A phenylalanine on a strand of a cadherin domain from human protocadherin-15 sits at the center of this binding site. A 121-residue nanobody meets it with both its framework and its binding loops, CDR1, CDR2 and CDR3.

Target: RPLTYQAAIPELRTPEELNPIIVTPPIQAIDQDRNIQPPSDRPGILYSILVGTPEDYPRFFHMHPRTAELSLLEPVNRDFHQKFDLVIKAEQDNGHPLPAFAGLHIEILDENNQSPYF

Starting nanobody: QVQLQESGGGLVQPGGSLRLSCAASGFTIDDAIISWVRQAPGEGREWVSTIDASAGATYYADSVEGRFTIARDNVKNTLYLLMDSLKSDDTAVYYCARQSDPLILGDYGYWGQGTQVTVSS

Predicted starting complex, target first:
């Protein structure tokens, strides 16, 4: 079975309380241009959230294009959003990008679930 | 063993259509993220289209969006690229490729041998 990146955040928390969101395992990309050998010659990797469900995910999440750091933009209410399933894209910015894709699942935890867990 | 075998390429006039096939073996095609990639003579590889695993969402390069359709047949374990409104710029060898590990972005470890598409000028 394919694996997906995972994050879990409690509902109703502000960005200041949660950012950055911890993704497990840490998002990583391998430079697949096998012609780039020294690290100083390696092209940059650009990360983005390509698509997701539910489609209003852009209200809540932002991914830093260079670091892949996932940020919450506003609190999530679990009455309306229990989970998000996003597709992450990584590509080289060298004029002939060969993109790669991965899934990211974000679970929204019930606020009551936070007390015994934390 | 994971294997990918392309077919269906050929010579076509501008404005014409082709359907490429990529027969997969050694894995179930809806368990993987699979892409079409093309390479014209003397040029680098250019990503064309991708179909996501399980959910089957599809993504296209700007240069082909609206003209090409990626699809899969899980019964035949085969990926397709339906190409319409072909242009001379579409001339290339077309490969199907699979990411080796869904959690290591950019690791395309499995490639087919390619099928030639030639759009006559």

All structures and effects on binding here are a prediction model's presumably reasonable guesses, not measurements. Numbering is sequential along each chain and follows no antibody scheme. Every replacement is made in the binder, and each design is compared with the parent sequence, the best so far. Only improvements are carried forward.

## Design 1: Two CDR3 positions

Problem: Does Leu103Ile + Asp107Gln strengthen the binder's hold on the target?

Solution: No, predicted binding stays roughly where it was. Ile103 keeps leucine's packing against target Leu3, Tyr5 and Pro25 and its backbone hydrogen bond to Tyr5, losing only Thr4. Gln107 merely grazes target Gln32, where aspartate rested, suggesting that this contact matters little.

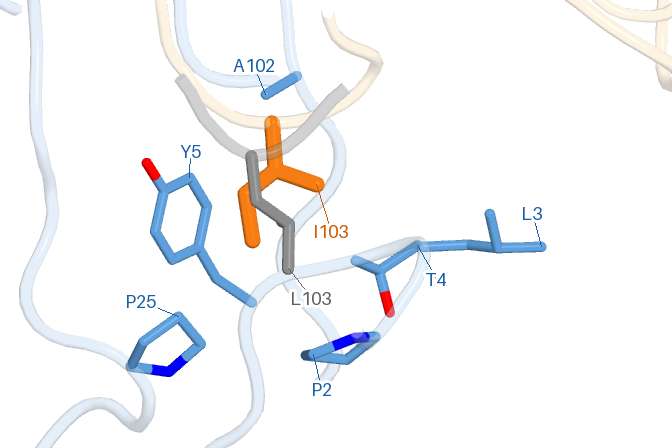
Leu103Ile, with the old side chain gray, the new one orange, and target residues including Leu3, Tyr5 and Pro25 blue. Only one of the repeated predictions is pictured each time, with dashes for its possible hydrogen bonds; the text follows the consensus of the predictions, so the two can differ.

## Design 2: Tryptophan and arginine in CDR3

Problem: Does Gln99Trp + Tyr108Arg leave binding unchanged?

Solution: No, predicted binding goes down. In the parent sequence, Gln99 and Tyr108 hydrogen-bond to the target backbone at Phe101, the central phenylalanine, and Pro99, respectively. The replacements may disrupt those bonds, but the modelled pose is unreliable, and neither can be blamed alone.

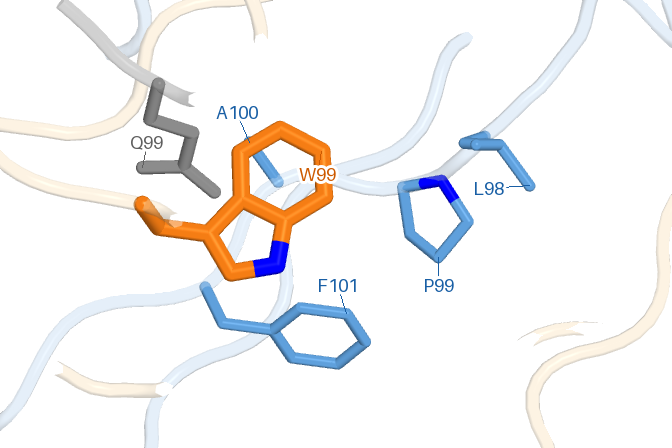
Gln99Trp beside target Leu98, Pro99, Ala100 and Phe101.

## Design 3: Glycine and tyrosine in CDR3

Problem: What does Leu103Gly + Asp107Tyr do to the interaction?

Solution: It loosens the predicted interaction. Glycine removes the side chain that lay against target Leu3, Thr4, Tyr5 and Pro25, while tyrosine adds bulk where aspartate met target Gln32. Lost packing or a floppier loop could be responsible, though there is no dependable pose to check.

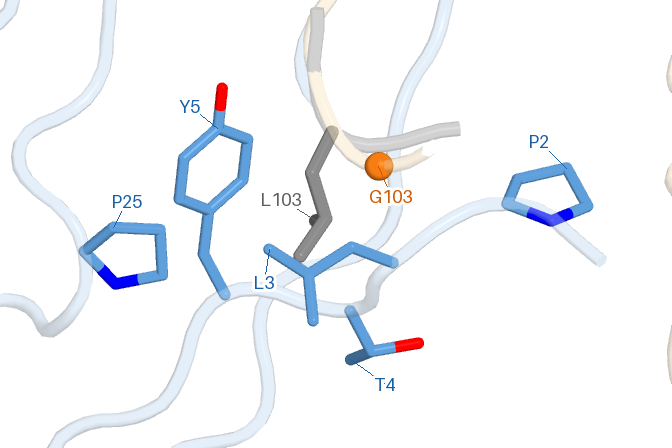
Leu103Gly near target Leu3, Thr4, Tyr5 and Pro25.

## Design 4: Leucine at 108

Problem: Does Tyr108Leu in CDR3 cost us anything in binding?

Solution: Yes, some predicted binding is lost. The tyrosine rests on target Leu98 and Pro99 and hydrogen-bonds to the latter's backbone. Leucine is hydrophobic but has neither the ring nor the hydroxyl, so one or both probably matter. Its own placement is uncertain.

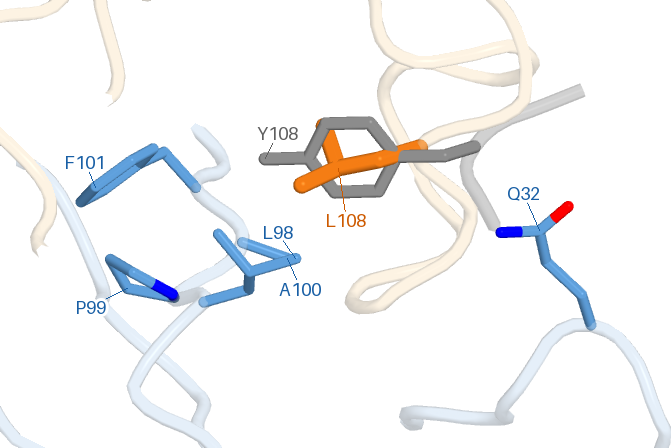
Tyr108Leu with target Gln32, Leu98 and Pro99.

## Design 5: Isoleucine at 103

Problem: Does Leu103Ile alone make the binder stickier?

Solution: No, it is predicted to be about equally sticky. Isoleucine preserves the CDR3 contacts with target Leu3, Thr4, Tyr5 and Pro25, along with the backbone hydrogen bond to Tyr5. This surface seems to accept either branching pattern in a hydrophobic side chain.

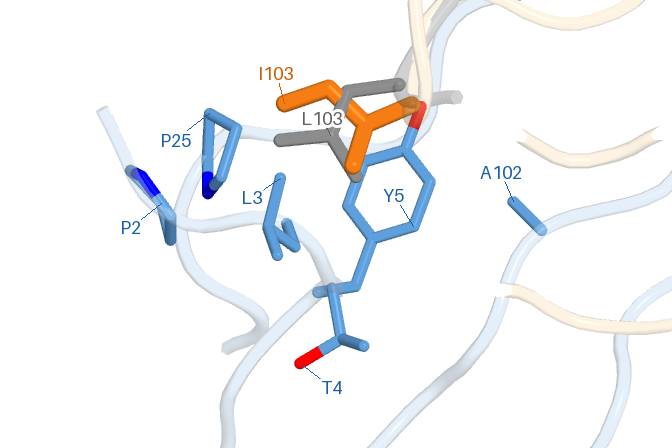
Leu103Ile against target Leu3, Thr4, Tyr5 and Pro25.

## Design 6: Rings in CDR1 and CDR3

Problem: Does Asp31Phe + Pro102Trp strengthen the hold on the target?

Solution: No, computed binding stays about level. Binder position 31 has no stable target contact before or after, and Trp102 gives up proline's light touch on target Leu3, Phe101 and Ala102. The pose shifts, with binder Leu103 trading its backbone hydrogen bond to target Tyr5 for one to Ile30. Rings without a partner presumably add little.

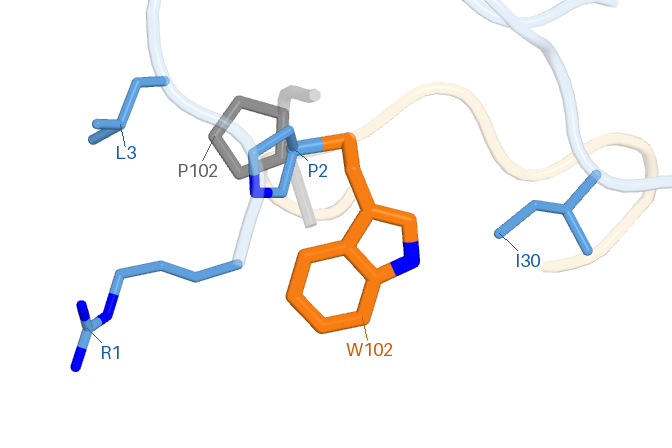
Pro102Trp with target Arg1, Pro2, Leu3 and Ile30.

## Design 7: Tryptophan in CDR2

Problem: Does Thr50Trp leave binding unchanged?

Solution: Yes, predicted binding is essentially unchanged. Threonine contacts target Phe101, and tryptophan reaches Leu50 and Val87 as well. Meanwhile, binder Leu103 loses touch with target Leu3. The changes may offset each other, but the contacts do not settle why the extra coverage brings no gain.

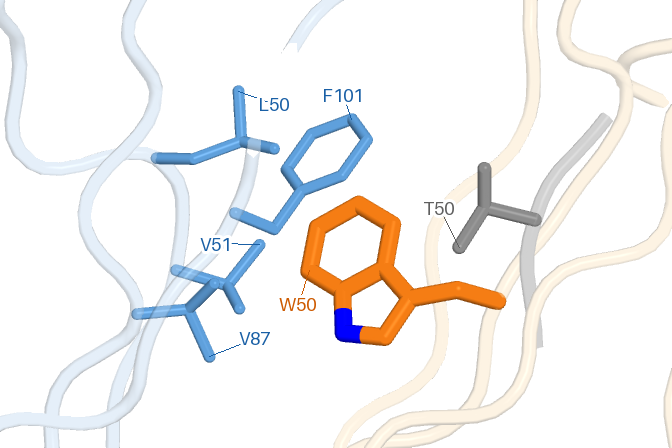
Thr50Trp among target Leu50, Val51, Val87 and Phe101.

## Design 8: Leucine at 99

Problem: What does Gln99Leu in CDR3 do to the interaction?

Solution: Nothing notable; the modelled interaction holds. Leucine cannot make glutamine's hydrogen bond to the target Phe101 backbone and only brushes that residue. The binder shifts, bringing its Ile33 and Ala53 onto target Pro2 while shedding some other contacts. The bond appears dispensable, perhaps because the new packing compensates.

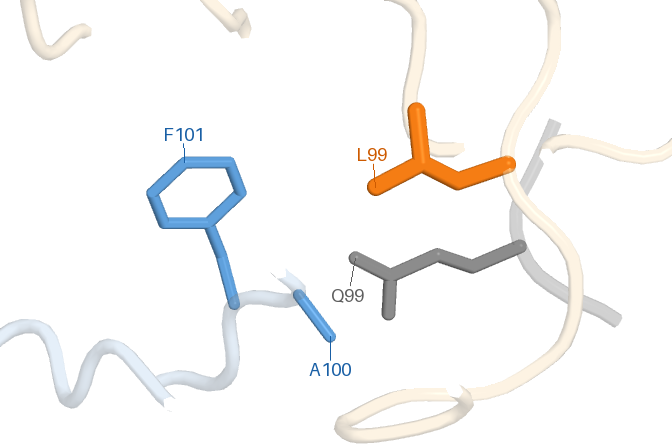
Gln99Leu next to target Ala100 and Phe101.

## Design 9: Phenylalanine at 55

Problem: Does Ala55Phe in CDR2 cost us any binding?

Solution: No, it gains predicted binding, and this becomes the parent sequence. Alanine has no lasting contact, whereas phenylalanine lies across target Asp85, Leu86, Val87 and Gly103, plausibly burying strand surface that a methyl group cannot reach.

The pose also moves. Binder Leu103 leaves target Leu3 and Thr4 for Ala29 and Ala100, and its backbone hydrogen bond switches from Tyr5 to Ile30, so the benefit may not be entirely local.

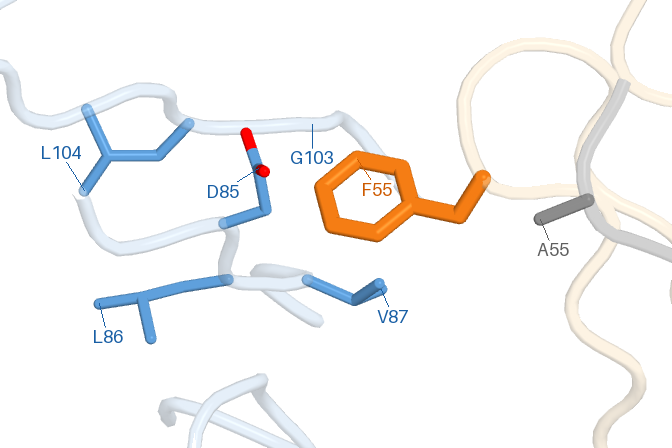
Ala55Phe over target Asp85, Leu86, Val87 and Gly103.

## Design 10: Tyrosine at 55

Problem: Does Phe55Tyr make the binder stickier?

Solution: No, it is about equally sticky in the prediction. With a hydroxyl added, the ring gives up its broad packing and only skims target Thr4 and Asp85. The contacts do not explain why this costs so little.

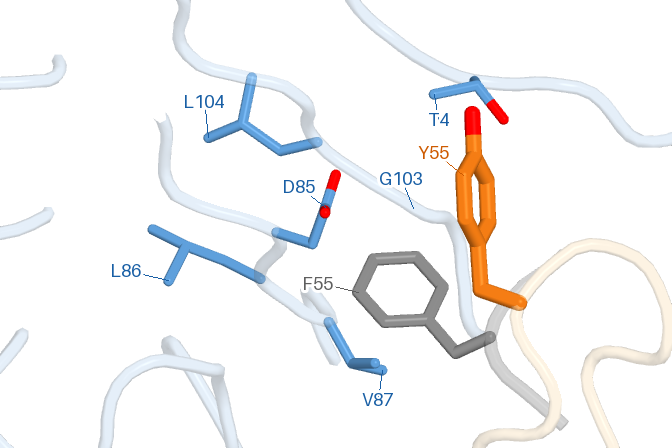
Phe55Tyr near target Thr4, Asp85 and Val87.

## Design 11: Leucine at 55

Problem: Does Phe55Leu strengthen the binder's grip?

Solution: No, expected binding stays roughly the same. Of phenylalanine's target partners, leucine keeps only Val87. Taken with the tyrosine result, this suggests that the position benefits from more bulk than alanine offers, without needing one exact set of contacts. Phe55 stays.

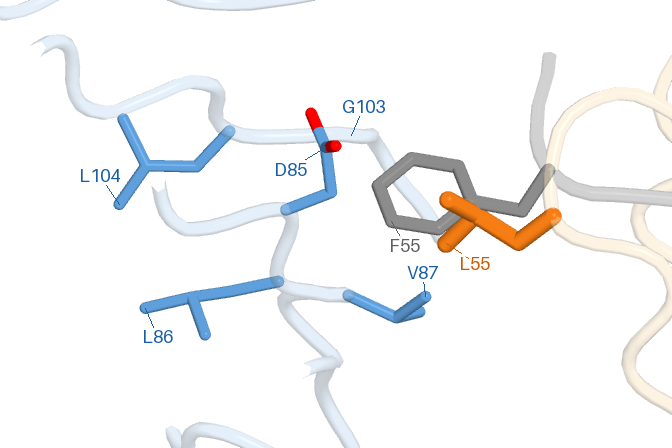
Phe55Leu with target Asp85, Leu86, Val87 and Gly103.

## Design 12: Valine at 108

Problem: Does Tyr108Val leave binding unchanged?

Solution: No, computed binding goes down. Valine touches target Leu98 but cannot supply tyrosine's hydrogen bond to the Pro99 backbone. New bonds from binder Gln99 and Pro102 to the target backbone apparently fail to compensate, and binder Phe55 slips off target Asp85, Leu86 and Val87. As with leucine, hydrophobicity alone seems insufficient at 108.

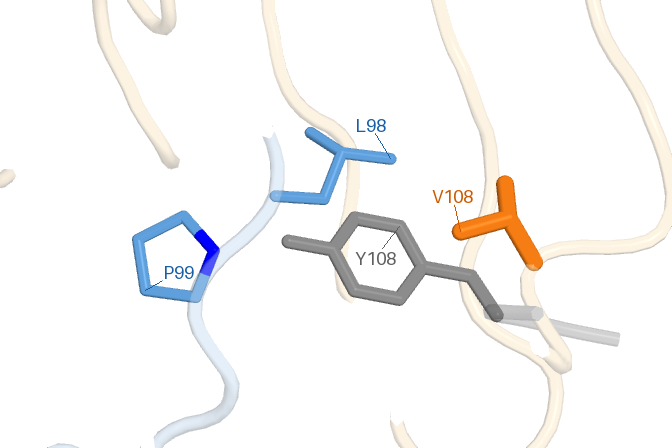
Tyr108Val beside target Leu98 and Pro99.

## Design 13: Phenylalanine and arginine in CDR3

Problem: What does Gln99Phe + Tyr108Arg do to the interaction?

Solution: It greatly loosens the predicted interaction. The side chains that bonded to the target backbone at Phe101 and Pro99 are both replaced, and a charge arrives where a ring met nonpolar surface. Earlier single replacements cast suspicion on Tyr108Arg, but Phe99 may contribute, and no trustworthy pose emerges.

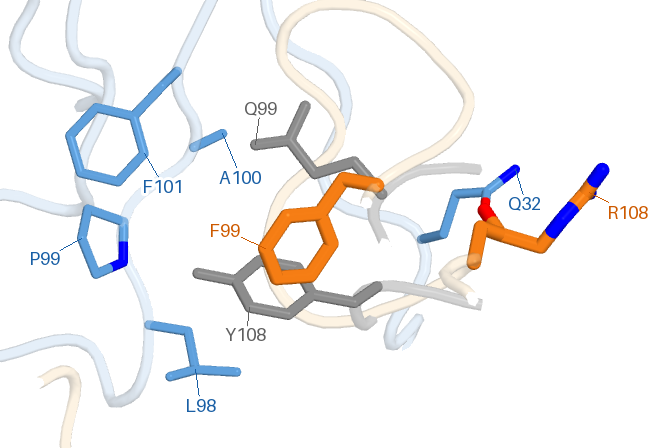
Gln99Phe + Tyr108Arg with target Leu98, Pro99, Ala100 and Phe101.

## Design 14: A charge in CDR2

Problem: Does Ser54Asp cost us anything in binding?

Solution: No cost; predicted binding holds. Serine lightly touches target Thr4, while aspartate forms a salt bridge with target Arg1. Binder Phe55 also loses its packing against target Asp85, Leu86 and Val87. Surface salt bridges often yield little because water competes for both charges, which may apply here.

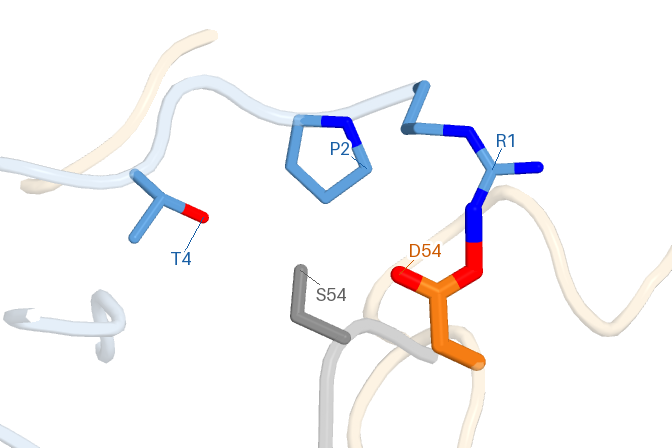
Ser54Asp near target Arg1, Pro2 and Thr4.

## Design 15: Phenylalanine and lysine in CDR3

Problem: Does Leu103Phe + Tyr108Lys make the binder stickier?

Solution: No, it is predicted to be less sticky. Binder Leu103 nestles among target residues including Tyr5, Ala29 and Ala100, where a ring might be crowded. Lysine also removes the tyrosine that bonds to target Pro99. Either could hurt, and the new pose is too uncertain to interpret.

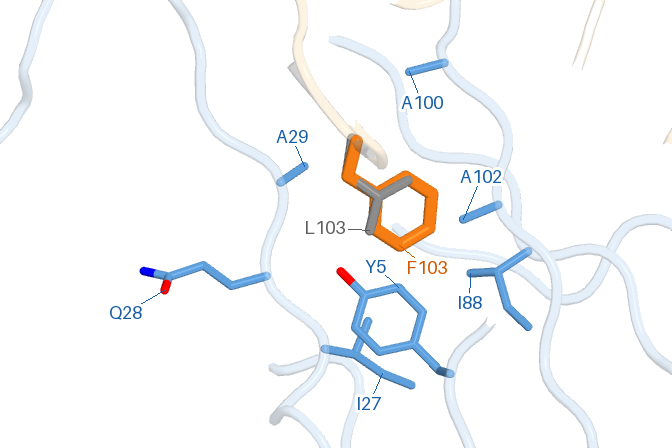
Leu103Phe among target Tyr5, Gln28, Ala29 and Ala100.

## Design 16: Phenylalanine at 59

Problem: Does Tyr59Phe in CDR2 strengthen the hold on the target?

Solution: Yes, it strengthens predicted binding and joins Phe55 in the parent sequence. Either ring contacts target Leu50, Val51, Val87 and Phe101, and binder Phe55 now also reaches target Gly52. The unchanged partners at 59 offer no direct explanation, but such a nonpolar patch may prefer a ring without a hydroxyl.

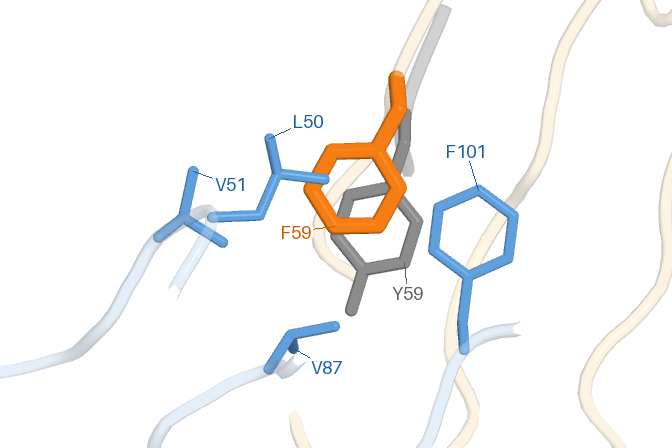
Tyr59Phe against target Leu50, Val51, Val87 and Phe101.

## Design 17: Phenylalanine at 105

Problem: Does Leu105Phe in CDR3 leave binding unchanged?

Solution: No, modelled binding drops. Leucine fits against target residues including Ala29, Ile45 and Ala90, while its backbone pairs with those of Ile30 and Gln32. Phenylalanine sits toward target Tyr5, Tyr47 and Ile88 without those hydrogen bonds, and binder Leu103 loses its own bond to target Ile30. The ring seems to find packing at the expense of the loop's backbone pairing.

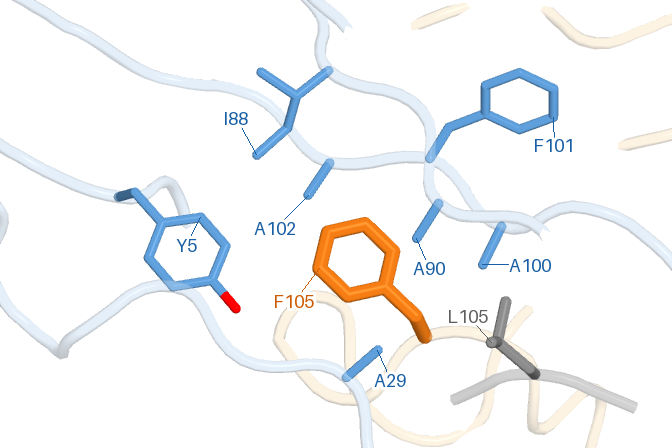
Leu105Phe, with the old binder laid onto the new pose, near target Tyr5, Ala29, Ile88 and Ala90.

## Design 18: CDR2 and CDR3 together

Problem: What does Asp52Phe + Ile104Gly do to the interaction?

Solution: It tightens the predicted interaction, and both replacements enter the parent sequence. In CDR2, aspartate touches only target Val87, while phenylalanine also covers Ala102 and Gly103, a likely better match for this uncharged surface.

In CDR3, glycine gives up isoleucine's packing against target Gln32, and neighboring binder Leu103 gains target Tyr47 and Ile88. Added flexibility may let the loop settle deeper, but neither replacement is tested alone, so the credit belongs to the pair.

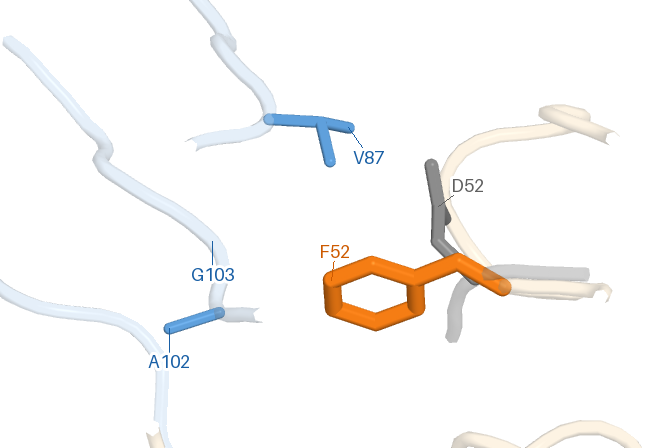
Asp52Phe over target Val87, Ala102 and Gly103.

## Design 19: Two CDR2 positions

Problem: Does Phe52Asp + Phe55Ala cost us any binding?

Solution: Yes, a great deal of predicted binding is lost. Asp52 retains only target Val87, and Ala55 has no stable partner, so their coverage of target Asp85, Leu86, Ala102 and Gly103 disappears. Binder Phe59 and Gly104 are still present, which supports the joint importance of the two removed rings.

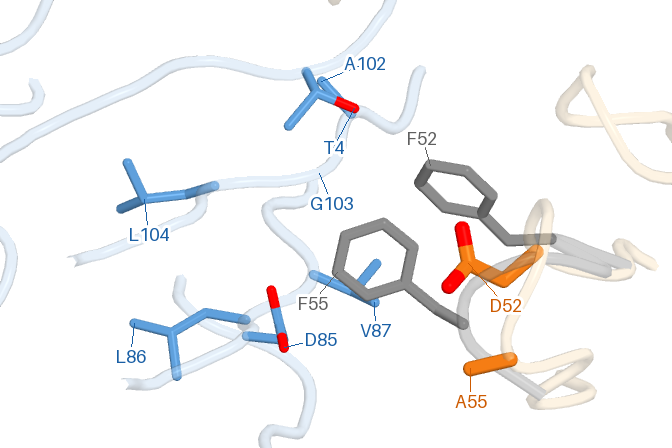
Phe52Asp + Phe55Ala with target Asp85, Leu86, Val87, Ala102 and Gly103.

## What this target wants

The best sequence is design 18, carrying Asp52Phe + Ala55Phe + Tyr59Phe + Ile104Gly. It is predicted to bind far better than the starting nanobody, with a confidently modelled interface.

Final nanobody: QVQLQESGGGLVQPGGSLRLSCAASGFTIDDAIISWVRQAPGEGREWVSTIFASFGATFYADSVEGRFTIARDNVKNTLYLLMDSLKSDDTAVYYCARQSDPLGLGDYGYWGQGTQVTVSS

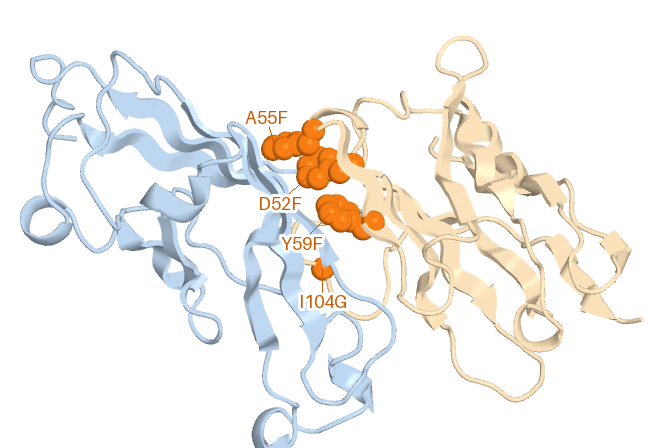
The whole final complex, with the target pale blue, the binder pale orange, and side chains that differ from the start as orange spheres.

The predictions favor a hydrophobic CDR2 over the strands around target Val87 and Phe101. Phenylalanine serves at binder positions 52, 55 and 59, with leucine or tyrosine doing about as well at 55 when tested. The binder's Ile33 and Trp47 also meet target Phe101, and its framework Val37, Arg45 and Trp111 surround target Leu98, though none of these is varied.

In the binder's CDR3, they favor aliphatic side chains at 103 and 105, whose backbones pair with the target loop around Ile30, and tyrosine at 108, bonded to the backbone of target Pro99. Glycine suits binder position 104, at least alongside Phe52.

The predictions argue against replacing binder Tyr108, enlarging Leu105 to phenylalanine, or returning 52 and 55 to aspartate and alanine. They show no gain from a salt bridge to target Arg1 or from rings that never settle on the target.